# Fitting a nanobody to a bacterial four-helix bundle

The surface this nanobody covers runs along the helices of a bacterial four-helix bundle protein, where aromatic and aliphatic side chains lie among charged ones. All structures and binding outcomes described here are computed predictions rather than measurements.

Target sequence: MPHAFDKLEVWKRSFNLTLRIYLEFEKYPIYALREQILRSSLSIPSNIAEGAERSSNKDFIRFLHIAKGSSAELRTQLMLVEKLNNHSSKTVTEMIKELNEISSMLHGLIERLKQQL

Starting nanobody: QVQLVESGGGLVQPGGRLRLSCAASGFTSSPIMAQWYRQSPGTERELVAAIFVRYGITDYGDSVKGRFTISRDNAKTTVYLEMNSLKPEDTATYYCSAIIDYRIYWGRGTQVTVSS

In silico complex, binder last:
Amino acid sequence: MPHAFDKLEVWKRSFNLTLRIYLEFEKYPIYALREQILRSSLSIPSNIAEGAERSSNKDFIRFLHIAKGSSAELRTQLMLVEKLNNHSSKTVTEMIKELNEISSMLHGLIERLKQQL
Amino acid sequence: QVQLVESGGGLVQPGGRLRLSCAASGFTSSPIMAQWYRQSPGTERELVAAIFVRYGITDYGDSVKGRFTISRDNAKTTVYLEMNSLKPEDTATYYCSAIIDYRIYWGRGTQVTVSS
Repeated sequence: MPHAFDKLEVWKRSFNLTLRIYLEFEKYPIYALREQILRSSLSIPSNIAEGAERSSNKDFIRFLHIAKGSSAELRTQLMLVEKLNNHSSKTVTEMIKELNEISSMLHGLIERLKQQL
Repeated sequence: QVQLVESGGGLVQPGGRLRLSCAASGFTSSPIMAQWYRQSPGTERELVAAIFVRYGITDYGDSVKGRFTISRDNAKTTVYLEMNSLKPEDTATYYCSAIIDYRIYWGRGTQVTVSS
């Protein structure tokens, strides 16, 4: 069984990151990139929550892999924002750092769940 | 077309309670996330409580944990904030927000004033 703290912490951080991204990008002018960023950010906490409601560790791991994939996708999209702006903003840089931490937490949770199979 | 309408704000004494409501209308999909923010003059907007609507998973700001509870109705069209043990520092304009169809929407806010 996953630890309740680990599950809650990674969800909480990804959920808060999603809210920050919506606030930062709601008026981002490049429509197609904005839509991708918003979708990818929401996918992270959504898949963690879906997996946490499953009764088996195998199902939970599957959803956590999807969440981890979405975090990598979002990271790439934020790096594109930096390239299009011709500079790194403090806000976007902090979001990328948070994504790296979330990805590490997802990896650790996946490995712990595999040990319990 | 999407509208968020807050209600339930007002004046209350310290230690009192209030229940805020946020009714969502004009949407074609259910809200994915809903949240309450608050803001006092001269400060940044602060996340108070949030709910992942489908699953009922919640989170709270540290200053309100244990005192406030976010919830939603069975139809998932109304989100509530139960505020107990109110303190003067809870005085703020409270804003409802929701993520619907990958867009964020805001209510106009409702004032909560806690004073002796």

Residues are numbered sequentially along each chain, without an antibody numbering scheme. At the start, the binder's CDR1 loop lies against target F15, L42 and P45, CDR2 reaches target W11, A49 and E50, and CDR3 meets target Y22, E26 and R39. Each step mutates the binder, starting from the best design so far.

## CDR2 and a position in CDR3

What happens when I57G removes a CDR2 side chain?

Predicted affinity rises sharply, and the mutation is kept. Binder I57 rests against target W11, whereas glycine only grazes target F5, D6 and W11. Elsewhere, binder D59 gains contact with target F15, and binder K65 is no longer close to the like-charged target K12. Glycine probably gives the loop room or flexibility to settle.

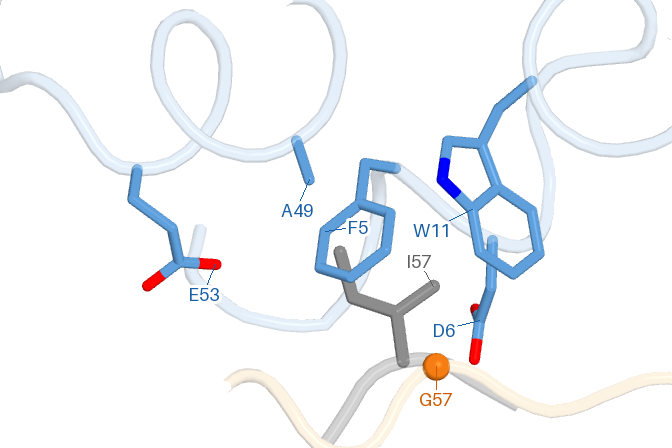
I57G near target F5, D6 and W11, with the old side chain gray, the new one orange and target residues blue. Each close-up shows one of several predicted models, with close polar atoms joined by dashes; the text follows the consensus of the predictions, so the two can differ.

How do F52G and Y55N fare together?

The pair ranks worse and is dropped. Binder F52 lies against target F5, W11, F15, S46 and A49, while glycine only brushes F15. Asparagine at 55 keeps target F5 but loses the tyrosine's other contacts, including hydrogen bonds to target H3 and E50. Removing both rings likely leaves too much surface uncovered.

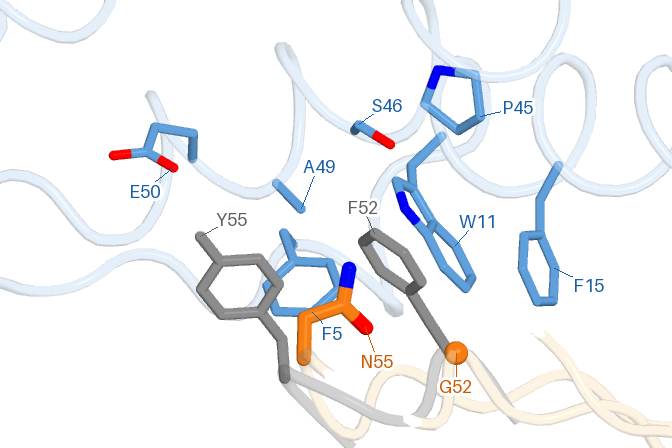
F52G and Y55N with target F5, W11, F15 and E50.

And F52L with G56N?

Predicted binding is improved, and both mutations carry forward. Leucine covers less than phenylalanine but keeps hydrophobic contact with target W11 and F15. Binder N56 makes hydrogen bonds to target H3, which glycine hardly reaches. Either mutation could account for the gain.

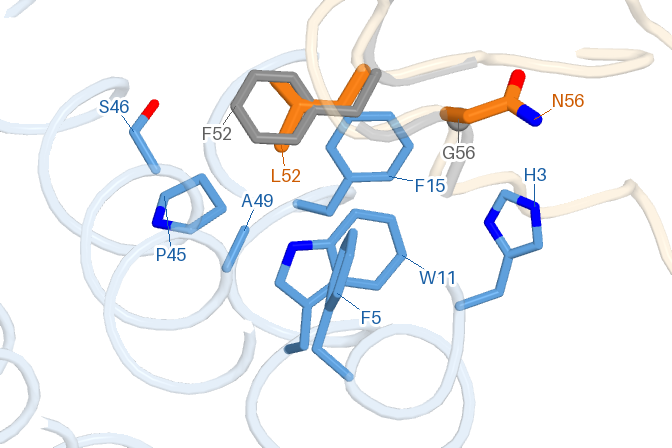
F52L and G56N with target H3, W11 and F15.

What comes of adding aromatic rings through I51W and R103F?

Predicted affinity falls steeply, so neither stays. Binder residue 51 only skims target F15 before and after, and CDR3 residue 103 loses its faint contact with target Y22. Binder I104 also leaves target E26. The rings add no packing against the target and may disturb the nanobody itself.

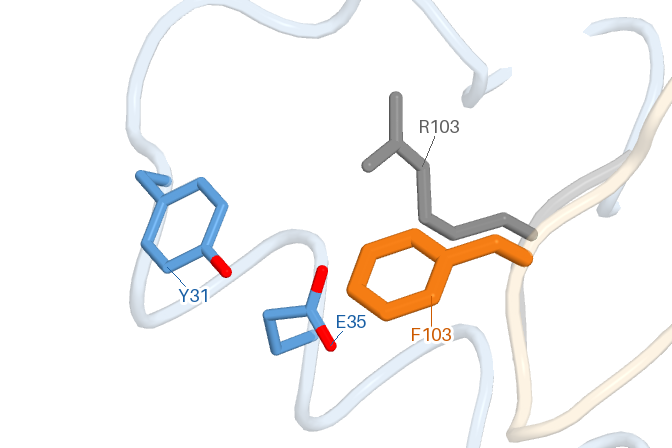
R103F with target Y31 and E35.

How does the design respond to N56G and G57A?

It ranks far worse, and the pair is discarded. Binder residue 56 loses its hydrogen bonds to target H3. Alanine at 57 presses against target F5, D6 and W11, while the backbone hydrogen bond between binder T58 and target D6 disappears. New contacts, including a salt bridge from binder R54 to target E50, do not compensate.

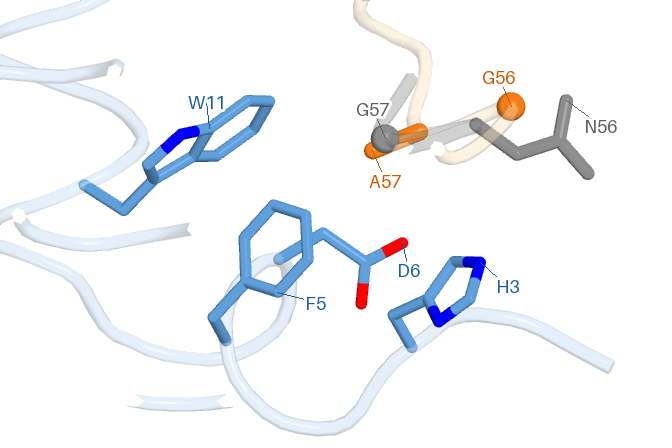
N56G and G57A with target H3, F5, D6 and W11.

What if G57I alone restores the original isoleucine?

This is predicted to diminish binding greatly, so glycine stays. Isoleucine meets target W11 again, but binder L52 loses its packing with target F15, binder Y55 its packing with target E50, and binder T58 its bond to target D6. A side chain here seems to push neighbouring residues out of place.

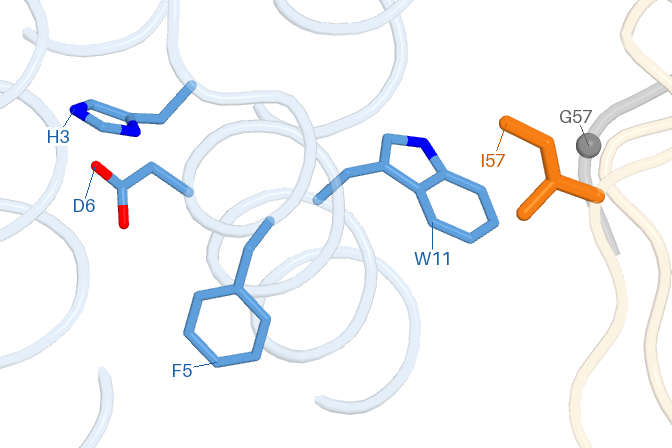
G57I with target H3, F5, D6 and W11.

## CDR1 and CDR3

What does I32F do in CDR1?

Predicted binding is reduced, and isoleucine is retained. The ring keeps the contact with target L42 and adds target S46, so the contacts alone do not explain the loss.

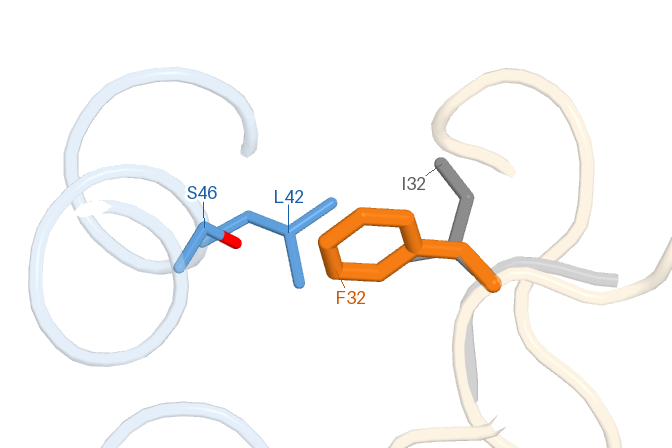
I32F with target L42 and S46.

Where do I99V and Y102D in CDR3 lead?

Together they are predicted to boost binding, and both join the best design so far. Valine preserves the contact with target Y22. Binder residue 102 trades target R39 and L42 for L38 and a backbone hydrogen bond to R34, although the aspartate sits near the like-charged target E35. Binder M33 exchanges target L42 for T18 and Y22, and binder Y55 gains target S46. The benefit may lie in this wider rearrangement and cannot be assigned to one mutation.

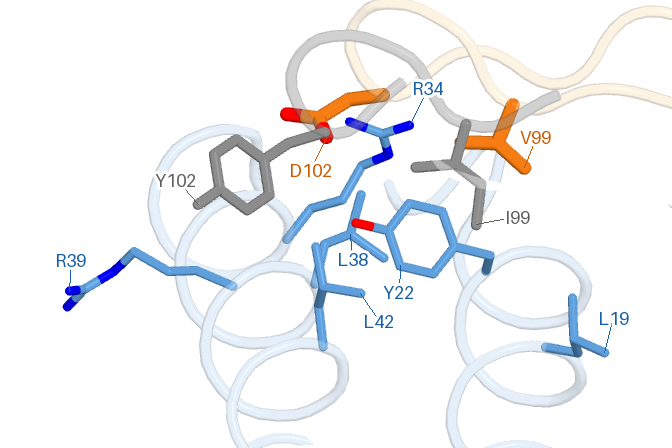
I99V and Y102D with target Y22, R34, L38, R39 and L42.

What about D101S next door?

Predicted binding is essentially unchanged, and aspartate stays. Binder D101 has no consistent target contact, and serine only grazes target Y22. Binder D102 gains a salt bridge with target R34 but loses target L38, possibly an even trade.

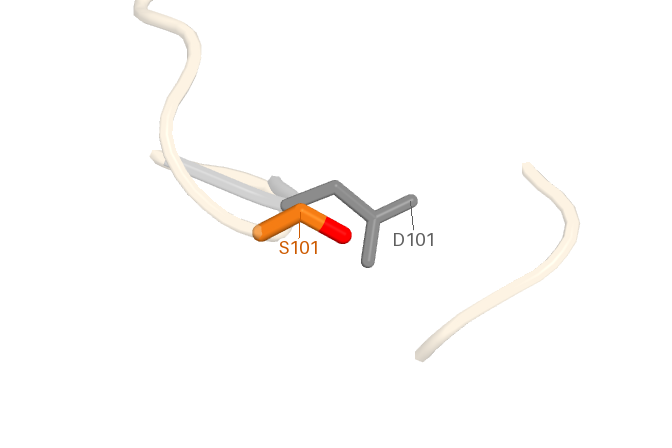
D101S, with no target residue near enough to be drawn.

## CDR2 and the edge of CDR3

How does I51F affect the design?

It ranks worse and is set aside. Either side chain makes only glancing contact with target F15, so the contacts offer no explanation. As with the earlier tryptophan, a ring may fit poorly within the nanobody here.

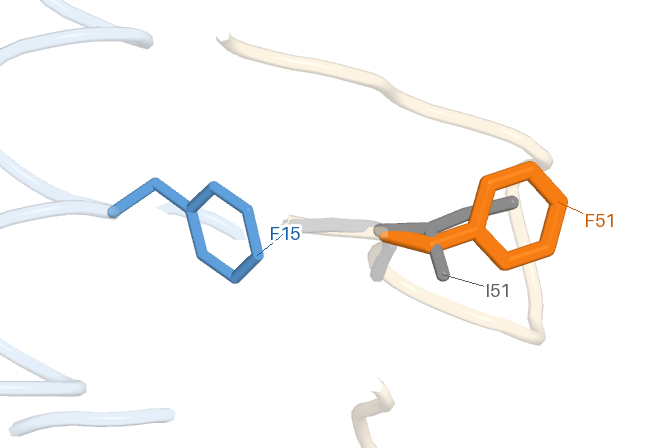
I51F with target F15.

What follows from R54G and Y55E?

Predicted affinity falls a long way, and the pair is rejected. Binder residue 54 loses its light contact with target E50. Glutamate at 55 keeps target F5 and A49 but gives up S46 and E50, including the hydrogen bond. Removing a positive charge and adding a negative one probably suits this acidic patch poorly.

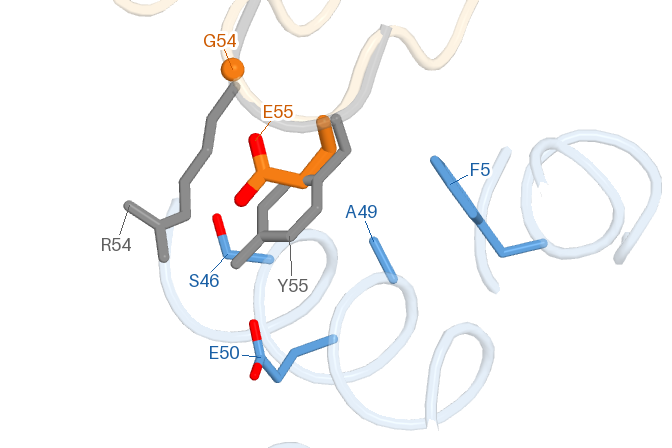
R54G and Y55E with target F5, S46, A49 and E50.

What do two leucines, Y55L and G57L, do?

The variant ranks far worse and is not kept. It cannot be placed reliably on the target, so its contacts are unknown. Leucine lacks the tyrosine hydroxyl for bonding to target E50, and at 57 it may crowd target F5, D6 and W11.

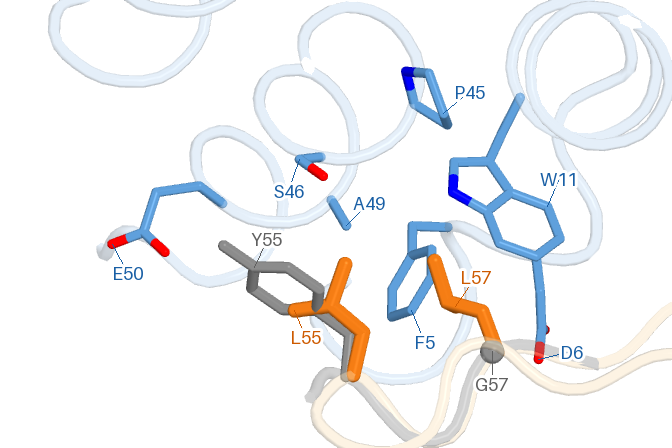
Y55L and G57L laid onto the earlier design's pose, with target F5, D6, W11 and E50.

What happens when I104A shortens a CDR3 side chain?

Predicted binding is greatly reduced, so isoleucine remains. Binder I104 spans target Y22, L23 and E26, while alanine reaches only Y22. Farther away, binder I32 loses target L42 and binder T58 loses its bond to target D6. The isoleucine appears to help position the whole nanobody.

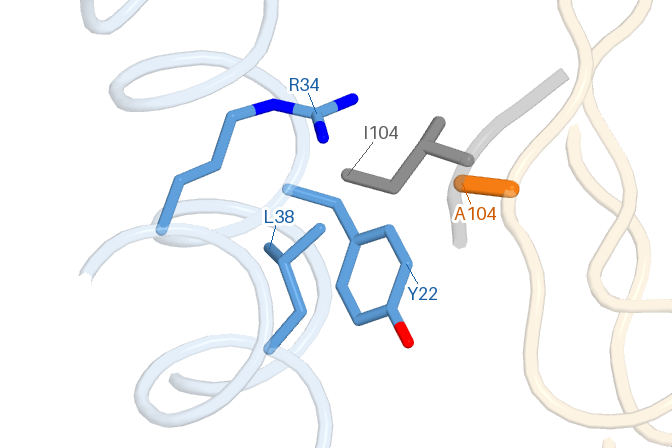
I104A, with the old binder laid onto the new pose, beside target Y22, R34 and L38.

How about A50W with L52Q?

These are predicted to diminish binding strongly, and both are dropped. Binder W50 keeps target F15 and adds L19, and glutamine keeps the leucine's partners, target W11 and F15. However, binder M33, Y55 and D102 lose target Y22, S46 and L38, respectively. The added bulk may shift the binder, or the polar amide may suit the aromatic patch poorly.

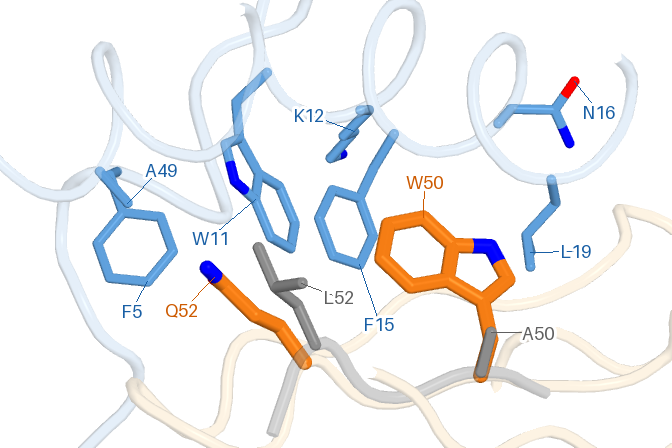
A50W and L52Q with target W11, F15 and L19.

What is the effect of G57N and I104L?

Predicted affinity falls sharply, and neither is adopted. No dependable model of the complex emerges. Asparagine may crowd the space near target D6, or leucine's different branching may fit target Y22, L23 and E26 less well.

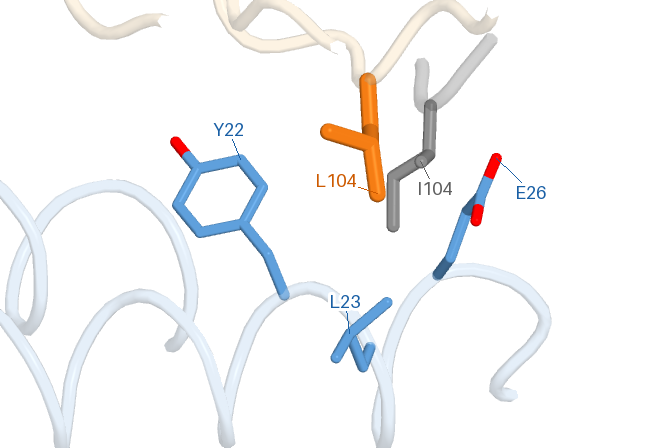
I104L with target Y22, L23 and E26.

What if R54F swaps a charge for a ring?

The design ranks far worse, so arginine stays. Binder R54 only brushes target E50, phenylalanine finds no lasting contact, and binder D102 loses target L38. These changes are small for so large a drop, but longer-range attraction between arginine and the acidic patch may matter.

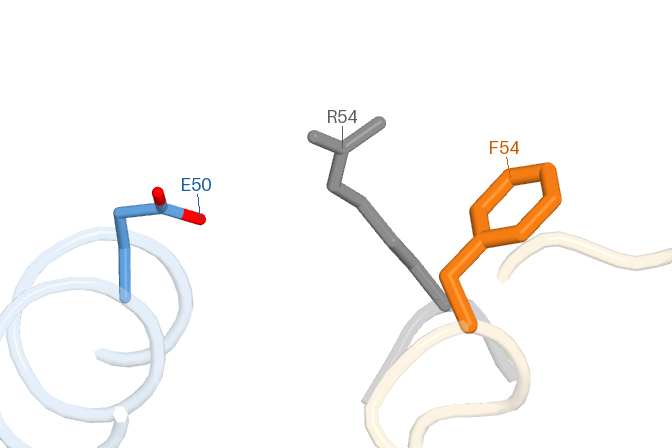
R54F with target E50.

How do A50F and I104V perform?

Predicted binding is much reduced, and the pair is discarded. The variant's placement is too uncertain to read contacts from. A ring may crowd the spot where binder A50 meets target F15, while valine may not span target Y22, L23 and E26.

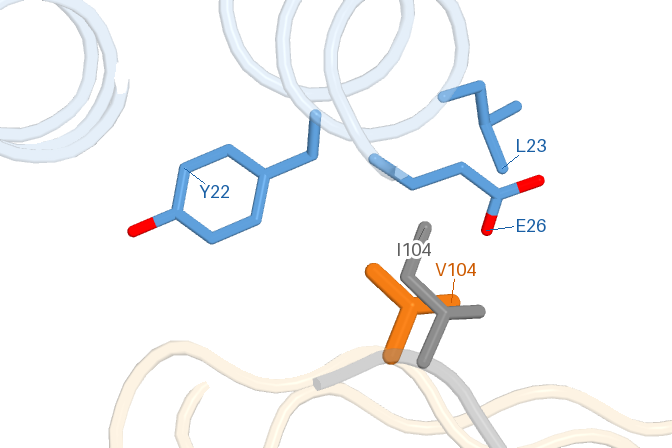
I104V with target Y22, L23 and E26.

## CDR1 and CDR2 around target F15

What does M33F bring to CDR1?

It ranks far worse, and methionine is retained. Binder M33 nestles among target F15, T18, L19 and Y22, whereas the variant has no trustworthy bound arrangement. A flexible chain probably follows this surface better than a rigid ring.

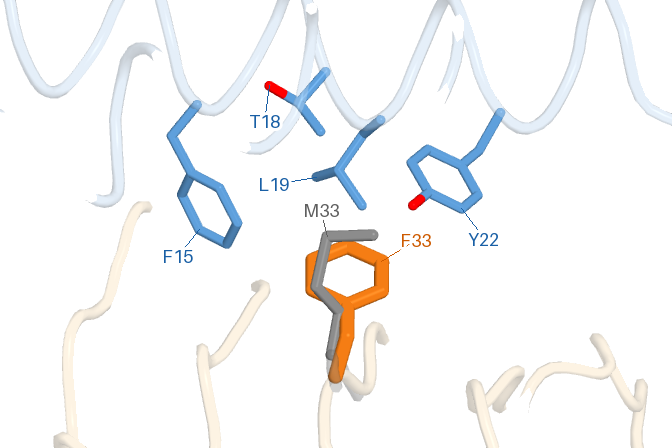
M33F laid onto the earlier design's pose, with target F15, T18, L19 and Y22.

And L52M together with G57P?

Predicted affinity falls steeply, and neither carries forward. Methionine keeps target F15 but exchanges W11 for P45. Proline sits against target F5, D6 and W11, and binder T58 loses its backbone bond to target D6. The same loss accompanies alanine and isoleucine at 57, which suggests that this bond needs the room or flexibility of a neighbouring glycine.

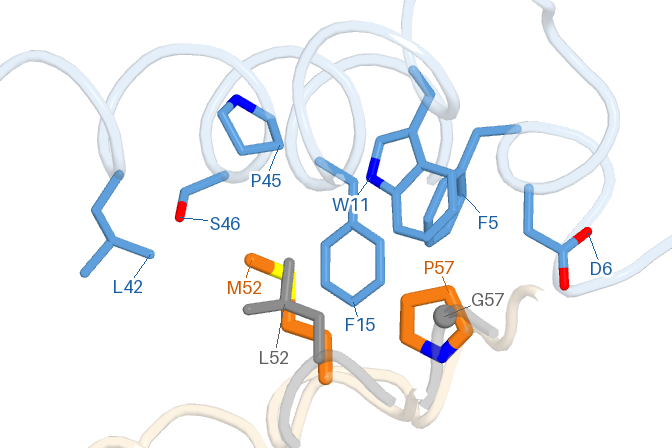
L52M and G57P with target F5, D6, W11, F15 and P45.

## The whole interface

The best design overall carries F52L, G56N, I57G, I99V and Y102D. It ranks far better than the start, and its interface is predicted with confidence.

Its sequence: QVQLVESGGGLVQPGGRLRLSCAASGFTSSPIMAQWYRQSPGTERELVAAILVRYNGTDYGDSVKGRFTISRDNAKTTVYLEMNSLKPEDTATYYCSAVIDDRIYWGRGTQVTVSS

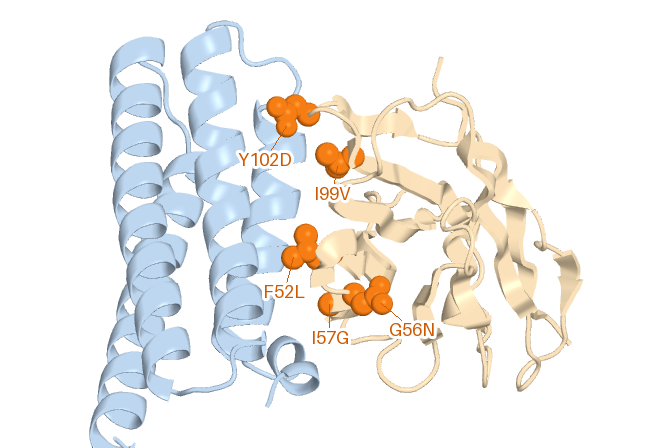
The final complex, with the target pale blue, the binder pale orange and side chains that differ from the start as orange spheres.

What does this target want from a binder?

The predictions most clearly favor glycine at binder position 57, facing target F5, D6 and W11, beside the backbone bond from binder T58 to target D6. Around target F15 they favor modest hydrophobic side chains on the binder: flexible M33, small A50 and L52. Binder I104 provides the reach to cover target Y22, L23 and E26, flanked by binder V99 and W106.

Near target E50, the favored binder residues are tyrosine at 55, for packing and a hydrogen bond, and positively charged arginine at 54. Binder N56 and D102 are also favored, though each arrives with a partner mutation.

The predictions argue against adding a side chain at binder position 57, shortening I104, stripping the charge from R54 or the ring from Y55, and placing aromatic rings at 32, 33, 50 or 51. On this surface, an extra local contact is no sign of higher predicted affinity, and it often comes with contacts lost elsewhere.